Q: What are the two sequences?

A: The target is tetracycline repressor protein class B from transposon Tn10: MQPAVPPRRAKLGRPARITQEMIAARAQAIVDAEGVQHLSMRRLSRELETTPMALYHYVRDRDALLLMLLATKTESTPLPHFPAEPRDYLLAAAVHLHHLLDGCPWLPEILGSQELVGVVTLPAVEHLLEAAIRCGLDRQEAVELYQLLWSFVAGELFINAGTRKPEQPSRRQRLLTTLPAEEYPHLAALSEQWGELIAGDHVHRGLAGIIDGVLRDRSGPSQDG

The starting design is a 63-residue minibinder: MLSAEELPKKYEEEGRKEGYDKAYRSALKYAVELFAKGKVTPEEAKAAFKIIRYLSRKALASQ

Folding the sequences together gives this model.
Amino acid sequence: MQPAVPPRRAKLGRPARITQEMIAARAQAIVDAEGVQHLSMRRLSRELETTPMALYHYVRDRDALLLMLLATKTESTPLPHFPAEPRDYLLAAAVHLHHLLDGCPWLPEILGSQELVGVVTLPAVEHLLEAAIRCGLDRQEAVELYQLLWSFVAGELFINAGTRKPEQPSRRQRLLTTLPAEEYPHLAALSEQWGELIAGDHVHRGLAGIIDGVLRDRSGPSQDG
Amino acid sequence: MLSAEELPKKYEEEGRKEGYDKAYRSALKYAVELFAKGKVTPEEAKAAFKIIRYLSRKALASQ
């Protein structure tokens, strides 16, 4: 019945103790208001009126803190409908993998060199591999398709993070407007609408294209053996 | 911390009462929080992934 956030905590000046939910909520607020580069264990402990050592009992470091923020995203991301048709199941699983991670602009900080998000993604990856096998791929082929799909998903997430760097939001747009139209006719013609064109719904279409291209090249499982 | 026997009971009950998709998402959150603390034993990790997989399959069967 009452809110999860205790509204009278600030009045007492010394909280009885912190919770995992308070840590996550404050960290999310810092990220939402100022960006992920302003989140640190030191700042978070100051704002929660506790010590960094007390935070260590809940999260082992900043990367684990970012992983914990991903938990909120996963809790609000329901499983999609998975169609019975194997190709449609495969596409739904790939789209779901992207959906699990989308909207987390800080995620590239822990994707590129760490496998921390595996806790969240591996269950979805298992569905994706199962769907690929049902499409007639052997295990080697299924892993290769997964790698293509993951490369697309990870690349799209990095590109989104790049567009979320506010100090450089229109750098490509500005460069496009400097191109001499006679030498660069295609880019010059697209320069004013570039942002809208690249922001369109390319994820579903791109994943479908990869899947369909791989499945067409295969001709089916009997060709392998 | 839930034991290997307590995890299935808790999440099966939640799945029956509130839906297996919701139970699946709750189990994912539990696993993330477990890994965020660090020092997860192989047994704890295995139990968490086992129940997550079970719940996702139950959720799909309920669609």

Q: Where do they meet?

A: The binder's second and third helices lie across a largely helical target surface. It includes nonpolar L67, M68, V119 and P123, acidic E75 and E130, and a loop spanning T77 to F82. All structures and outcomes here are computed predictions, not measurements. Each step mutates the binder and is compared with the best design so far.

Q: What does Y24->I/V32->I do?

A: Y24 rests against target L79, and V32 against target L67 and A71. Predicted binding is much weaker, and no reliable pose emerges. Losing the ring or crowding position 32 could be responsible.

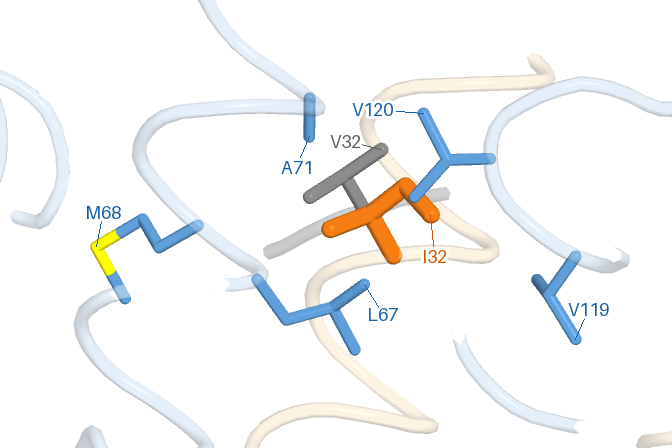
V32->I near target L67, A71 and V119, with the old side chain gray, the new one orange and target residues blue. Here and below, any dashes link polar atoms that lie close in one sampled model; some don't hold up in repeat predictions, and the text doesn't count them.

Q: And L28->A?

A: L28 only grazes target T74, V119, V120 and P123. The mutant is a poorer predicted binder. Alanine keeps just the faint T74 contact, so leucine probably fills useful nonpolar space.

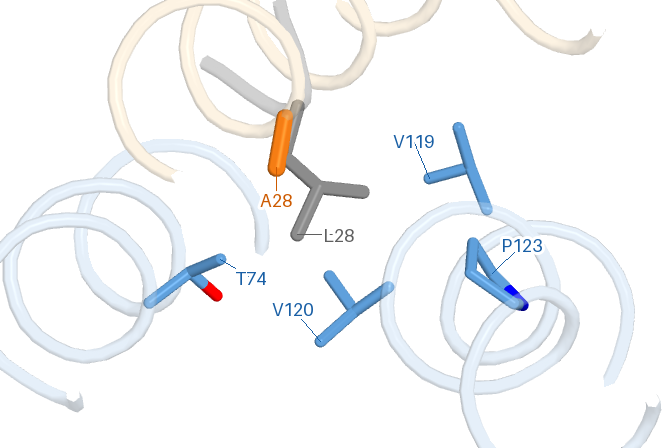
L28->A with target T74, V119, V120 and P123.

Q: What about A36->N/R53->F?

A: A36 touches target M68 and makes a backbone hydrogen bond with target R60. R53 hydrogen-bonds to target H127 and forms a salt bridge with E130. The predicted effect is strongly negative. N36 bonds to target A64 instead, and F53 lies against target E126 and H127 without a charge. Either lost pairing could matter.

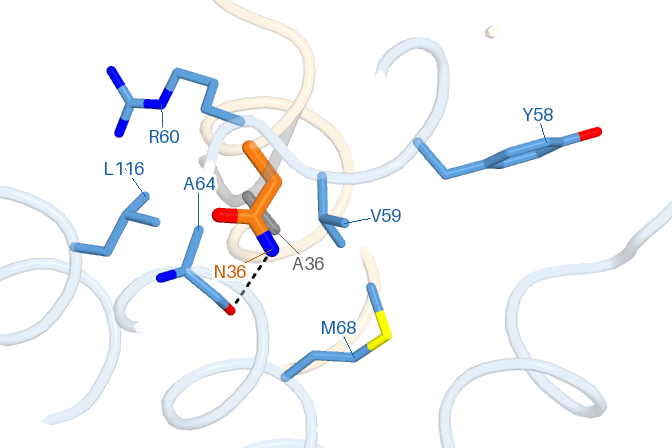
A36->N with target R60, A64 and M68.

Q: How does A31->L/Q63->R fare?

A: A31 brushes target V119, while Q63 hydrogen-bonds to the backbone of target P80 and F82. By the model, this design is less likely to bind. L31 presses on V119, and R63 bonds to target L79 and P80. The added bulk may disturb the fit at either site.

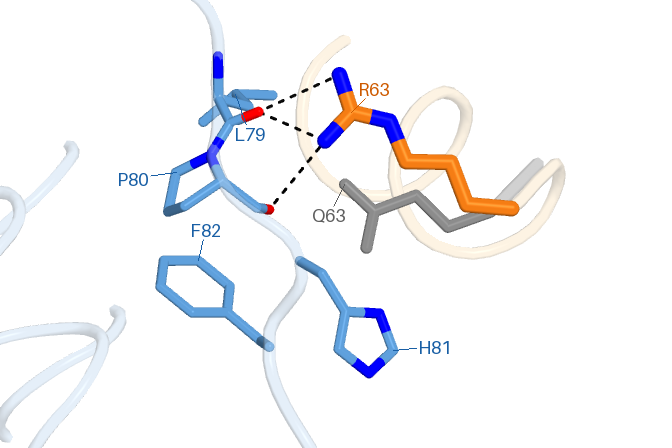
Q63->R with target L79, P80, H81 and F82.

Q: What happens with A59->T?

A: A59 is just within reach of target L79. Predicted binding is about the same, so alanine stays. Threonine makes fuller contact with L79, apparently to no advantage.

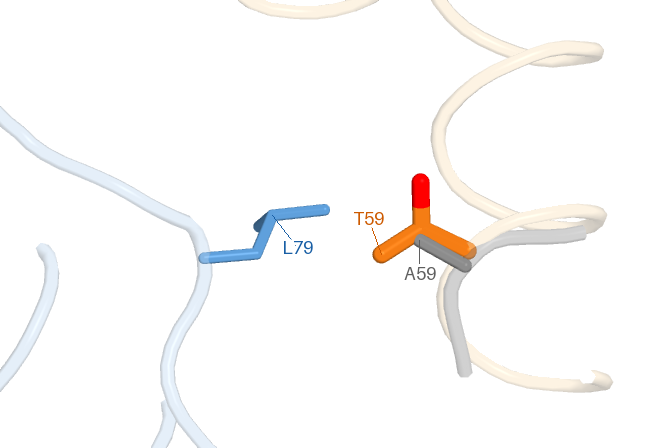
A59->T beside target L79.

Q: And L60->I?

A: L60 sits against target F82 and H127. The predicted effect is positive, making this the best design so far. Isoleucine keeps both contacts and adds target Y89. Its branch lies nearer the backbone, which seems to suit this aromatic patch.

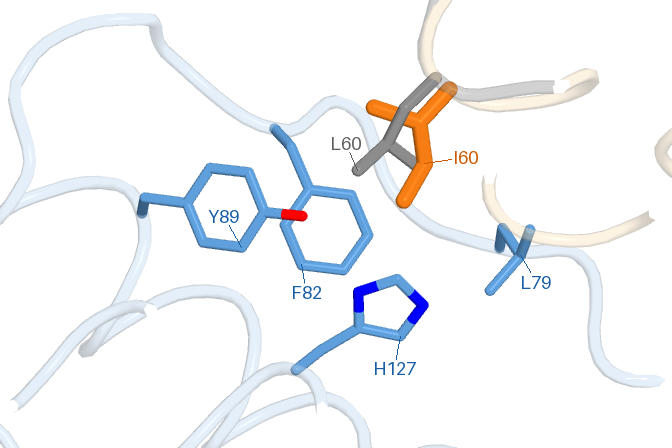
L60->I with target L79, F82, Y89 and H127.

Q: What does I60->F/Q63->L do?

A: I60 touches target F82, Y89 and H127, and Q63 bonds to the target loop's backbone. Predicted binding is weaker. F60 trades Y89 for target L79, while L63 has no lasting contact. Leucine's side chain cannot hydrogen-bond, a plausible cost, though the ring may contribute.

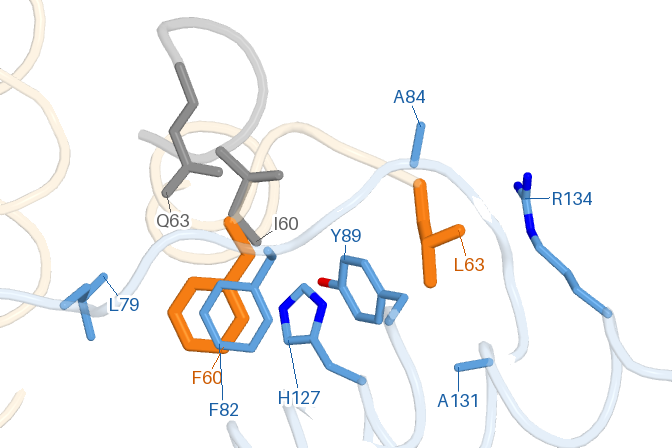
I60->F/Q63->L with target L79, F82, Y89 and H127.

Q: What about R25->I/E33->A?

A: R25 lies along target E75 and P78, bonding to the E75 backbone, and E33 touches target Q20. This is a poorer predicted binder. I25 keeps only its E75 packing, A33 hardly reaches Q20, and binder D21 loses its hold on the target loop. Arginine's reach may help seat that region.

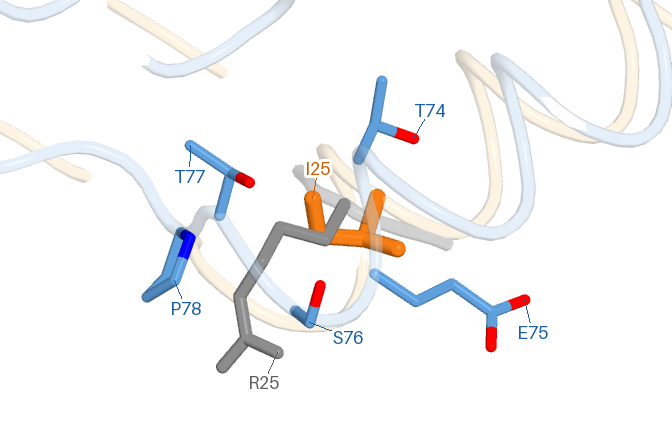
R25->I with target E75, T77 and P78.

Q: How does L28->F/K29->W/F35->M/S56->K fare?

A: In order, the old residues contact target T74, E75 by a salt bridge, V119, and H127 by a hydrogen bond. The model makes binding far less likely and finds no dependable pose. Two large rings may crowd the interface while a charge pair disappears, but no single mutation can be blamed.

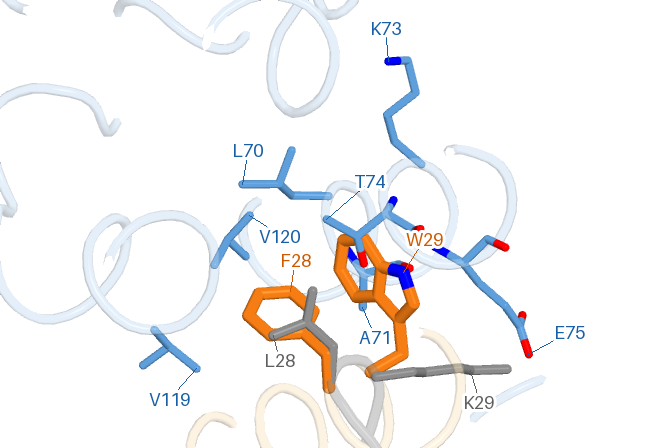
L28->F/K29->W laid onto the earlier design's pose, near target A71, T74 and E75.

Q: And D21->E/R25->K/A59->G/Q63->V?

A: D21, R25 and Q63 hydrogen-bond to the target backbone at L79, E75 and P80/F82, and A59 grazes L79. The predicted effect is sharply negative, with no trustworthy placement. Even swaps that keep the charge alter hydrogen-bond geometry, and glycine may loosen the helix.

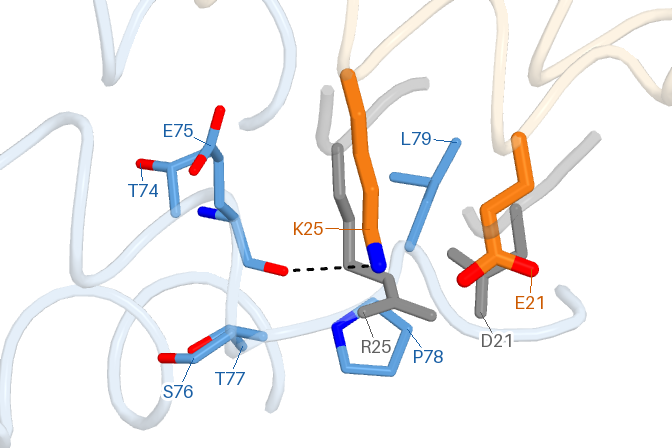
R25->K/D21->E with target E75, P78 and L79.

Q: What happens with R25->D/A31->I/E33->D/R53->N?

A: R25 and R53 engage target E75 and E130, while A31 and E33 lie by target V119 and Q20. Predicted binding is far weaker, and the pose is uncertain. Removing two positive charges and placing an acid near E75 probably suits this acidic surface badly.

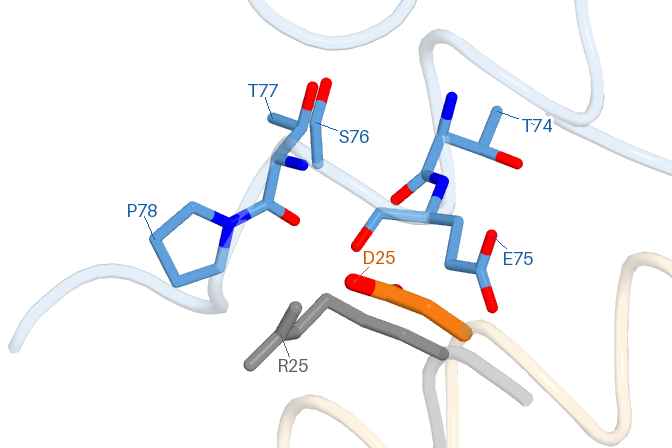
R25->D laid onto the earlier design's pose, near target E75 and P78.

Q: What does K37->A do?

A: K37 leans on target Y58. The predicted effect is roughly neutral, and lysine stays. Alanine only skims target H57 through R60, suggesting that the long side chain adds little.

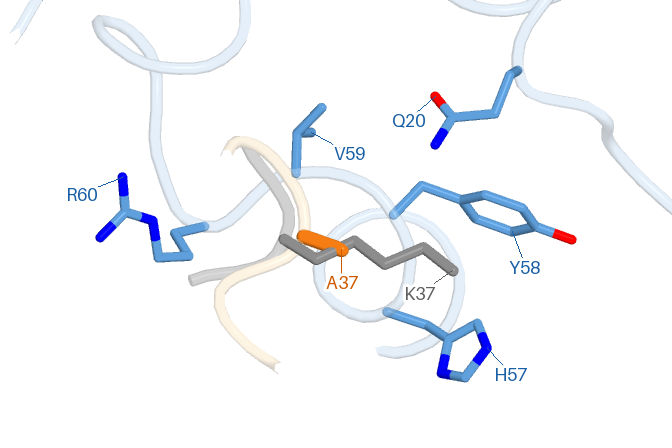
K37->A with target H57, Y58, V59 and R60.

Q: What about Y24->F/A36->Y?

A: Y24 contacts target L79, and A36 has its backbone bond with target R60. The design is less likely to bind, by the model. F24 keeps L79 and adds target P123. Y36 reaches target Q20, A64 and M68 but loses the R60 bond, as asparagine did. A larger residue may hold the backbones apart, though F24 could share the blame.

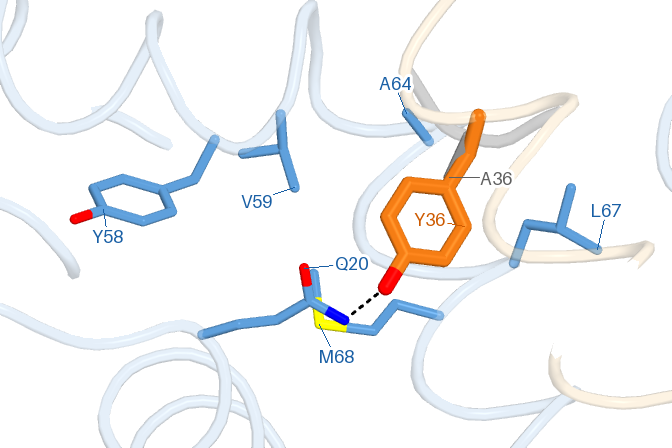
A36->Y with target Q20, A64 and M68.

Q: And Y24->Q/L28->E/V32->E/R57->L?

A: The first three cover target L79, T74, L67 and A71, while R57 forms a salt bridge with target E130. This is a much poorer predicted binder, without a convincing pose. Burying two acids against mostly nonpolar surface is probably costly, on top of losing the ring and the bridge.

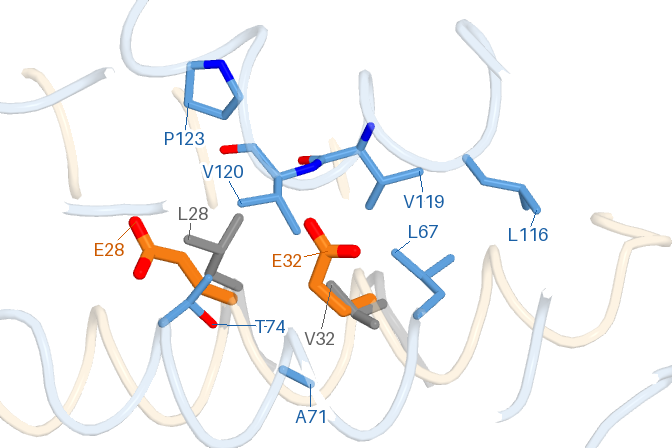
V32->E/L28->E laid onto the earlier design's pose, near target L67, A71 and V120.

Q: How does K37->T/S56->Q fare?

A: K37 touches target Y58, and S56 hydrogen-bonds to target H127. Predicted binding is stronger, so both mutations join I60 in the best design so far. T37 makes only light contacts. Q56 packs against target P123 and H127 and bonds to the P123 backbone, although binder R53 loses its H127 bond. Glutamine's reach is the likelier cause, but it is not tested alone.

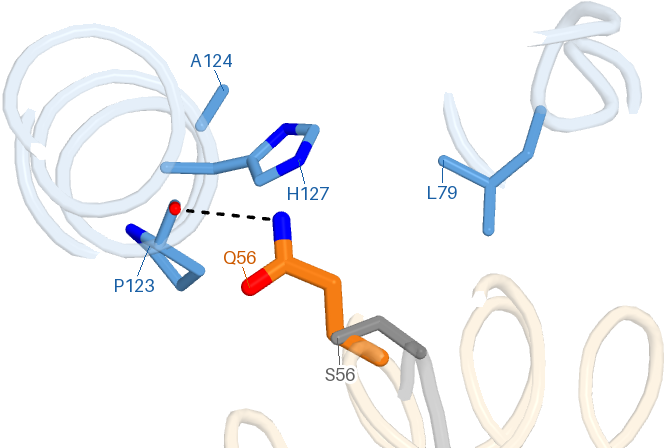
S56->Q with target P123, A124 and H127.

Q: What happens with L7->I/G15->A/V32->G/E33->L?

A: L7 and G15, in the first helix, have no stable target contact. V32 touches target L67, A71 and V119, and E33 meets target Q20. The model finds this design more likely to bind, and all four mutations carry forward.

I7 and A15 remain off the interface, and G32 scarcely touches the target. L33 packs against target Q20 and M68, with a backbone hydrogen bond to Q20. Binder S26 now bonds to target E75, and binder L28 meets target V120 and P123. Glycine may let the helix settle closer, and A15 may stabilize the fold, but the credit cannot be divided.

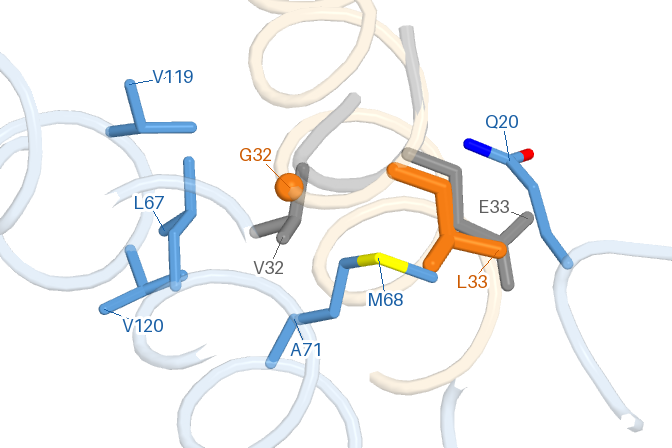
V32->G/E33->L with target Q20, L67, M68 and A71.

Q: And A31->F?

A: A31 lightly touches target V119. The predicted effect is negative. The ring gains no firmer contact there, while binder S26 loses its bond to target E75 and binder L28 loses target P123. Bulk here may shift the helix, consistent with the earlier leucine and isoleucine variants.

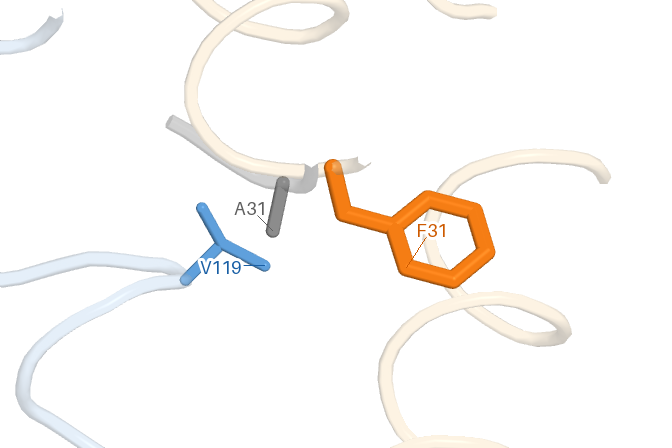
A31->F beside target V119.

Q: Which design is best overall?

A: The one carrying L7->I/G15->A/V32->G/E33->L/K37->T/S56->Q/L60->I. It is a far better predicted binder than the start, with a confidently modelled interface.

Its sequence is: MLSAEEIPKKYEEEARKEGYDKAYRSALKYAGLLFATGKVTPEEAKAAFKIIRYLQRKAIASQ

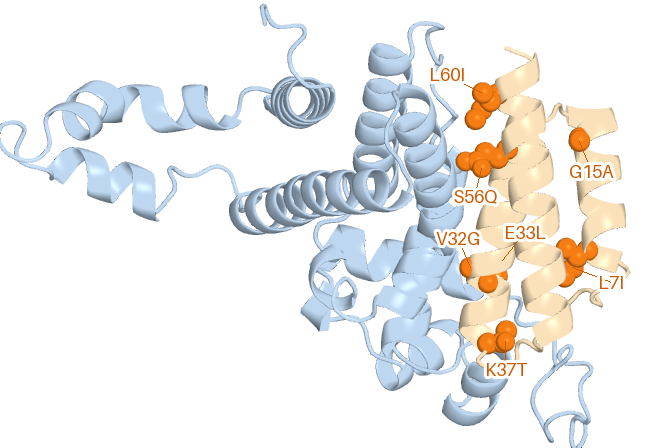
The final complex, with the target pale blue, the binder pale orange and side chains that differ from the start as orange spheres.

Q: What does this target want from a binder?

A: The predictions favor well-fitted nonpolar side chains: leucine at 28 against target V120 and P123, and isoleucine at 60 against target F82 and H127. Single mutations support both. Binder Y24, L33, F35 and I52 extend that packing to target L79, M68, V119 and P123.

Around it, they favor positive residues at 25 and 29 facing target E75, and at 53 facing target E130. Glutamines at 56 and 63 supply hydrogen bonds to the target backbone. Small residues appear to suit 31, 32 and 36, while 37 and 59 tolerate the modest changes tried alone. Most of these preferences are inferred from combined mutations.

The predictions argue against bulk at 31 or 36, acids at 25, 28 or 32, and giving up salt bridges or backbone hydrogen bonds for extra packing.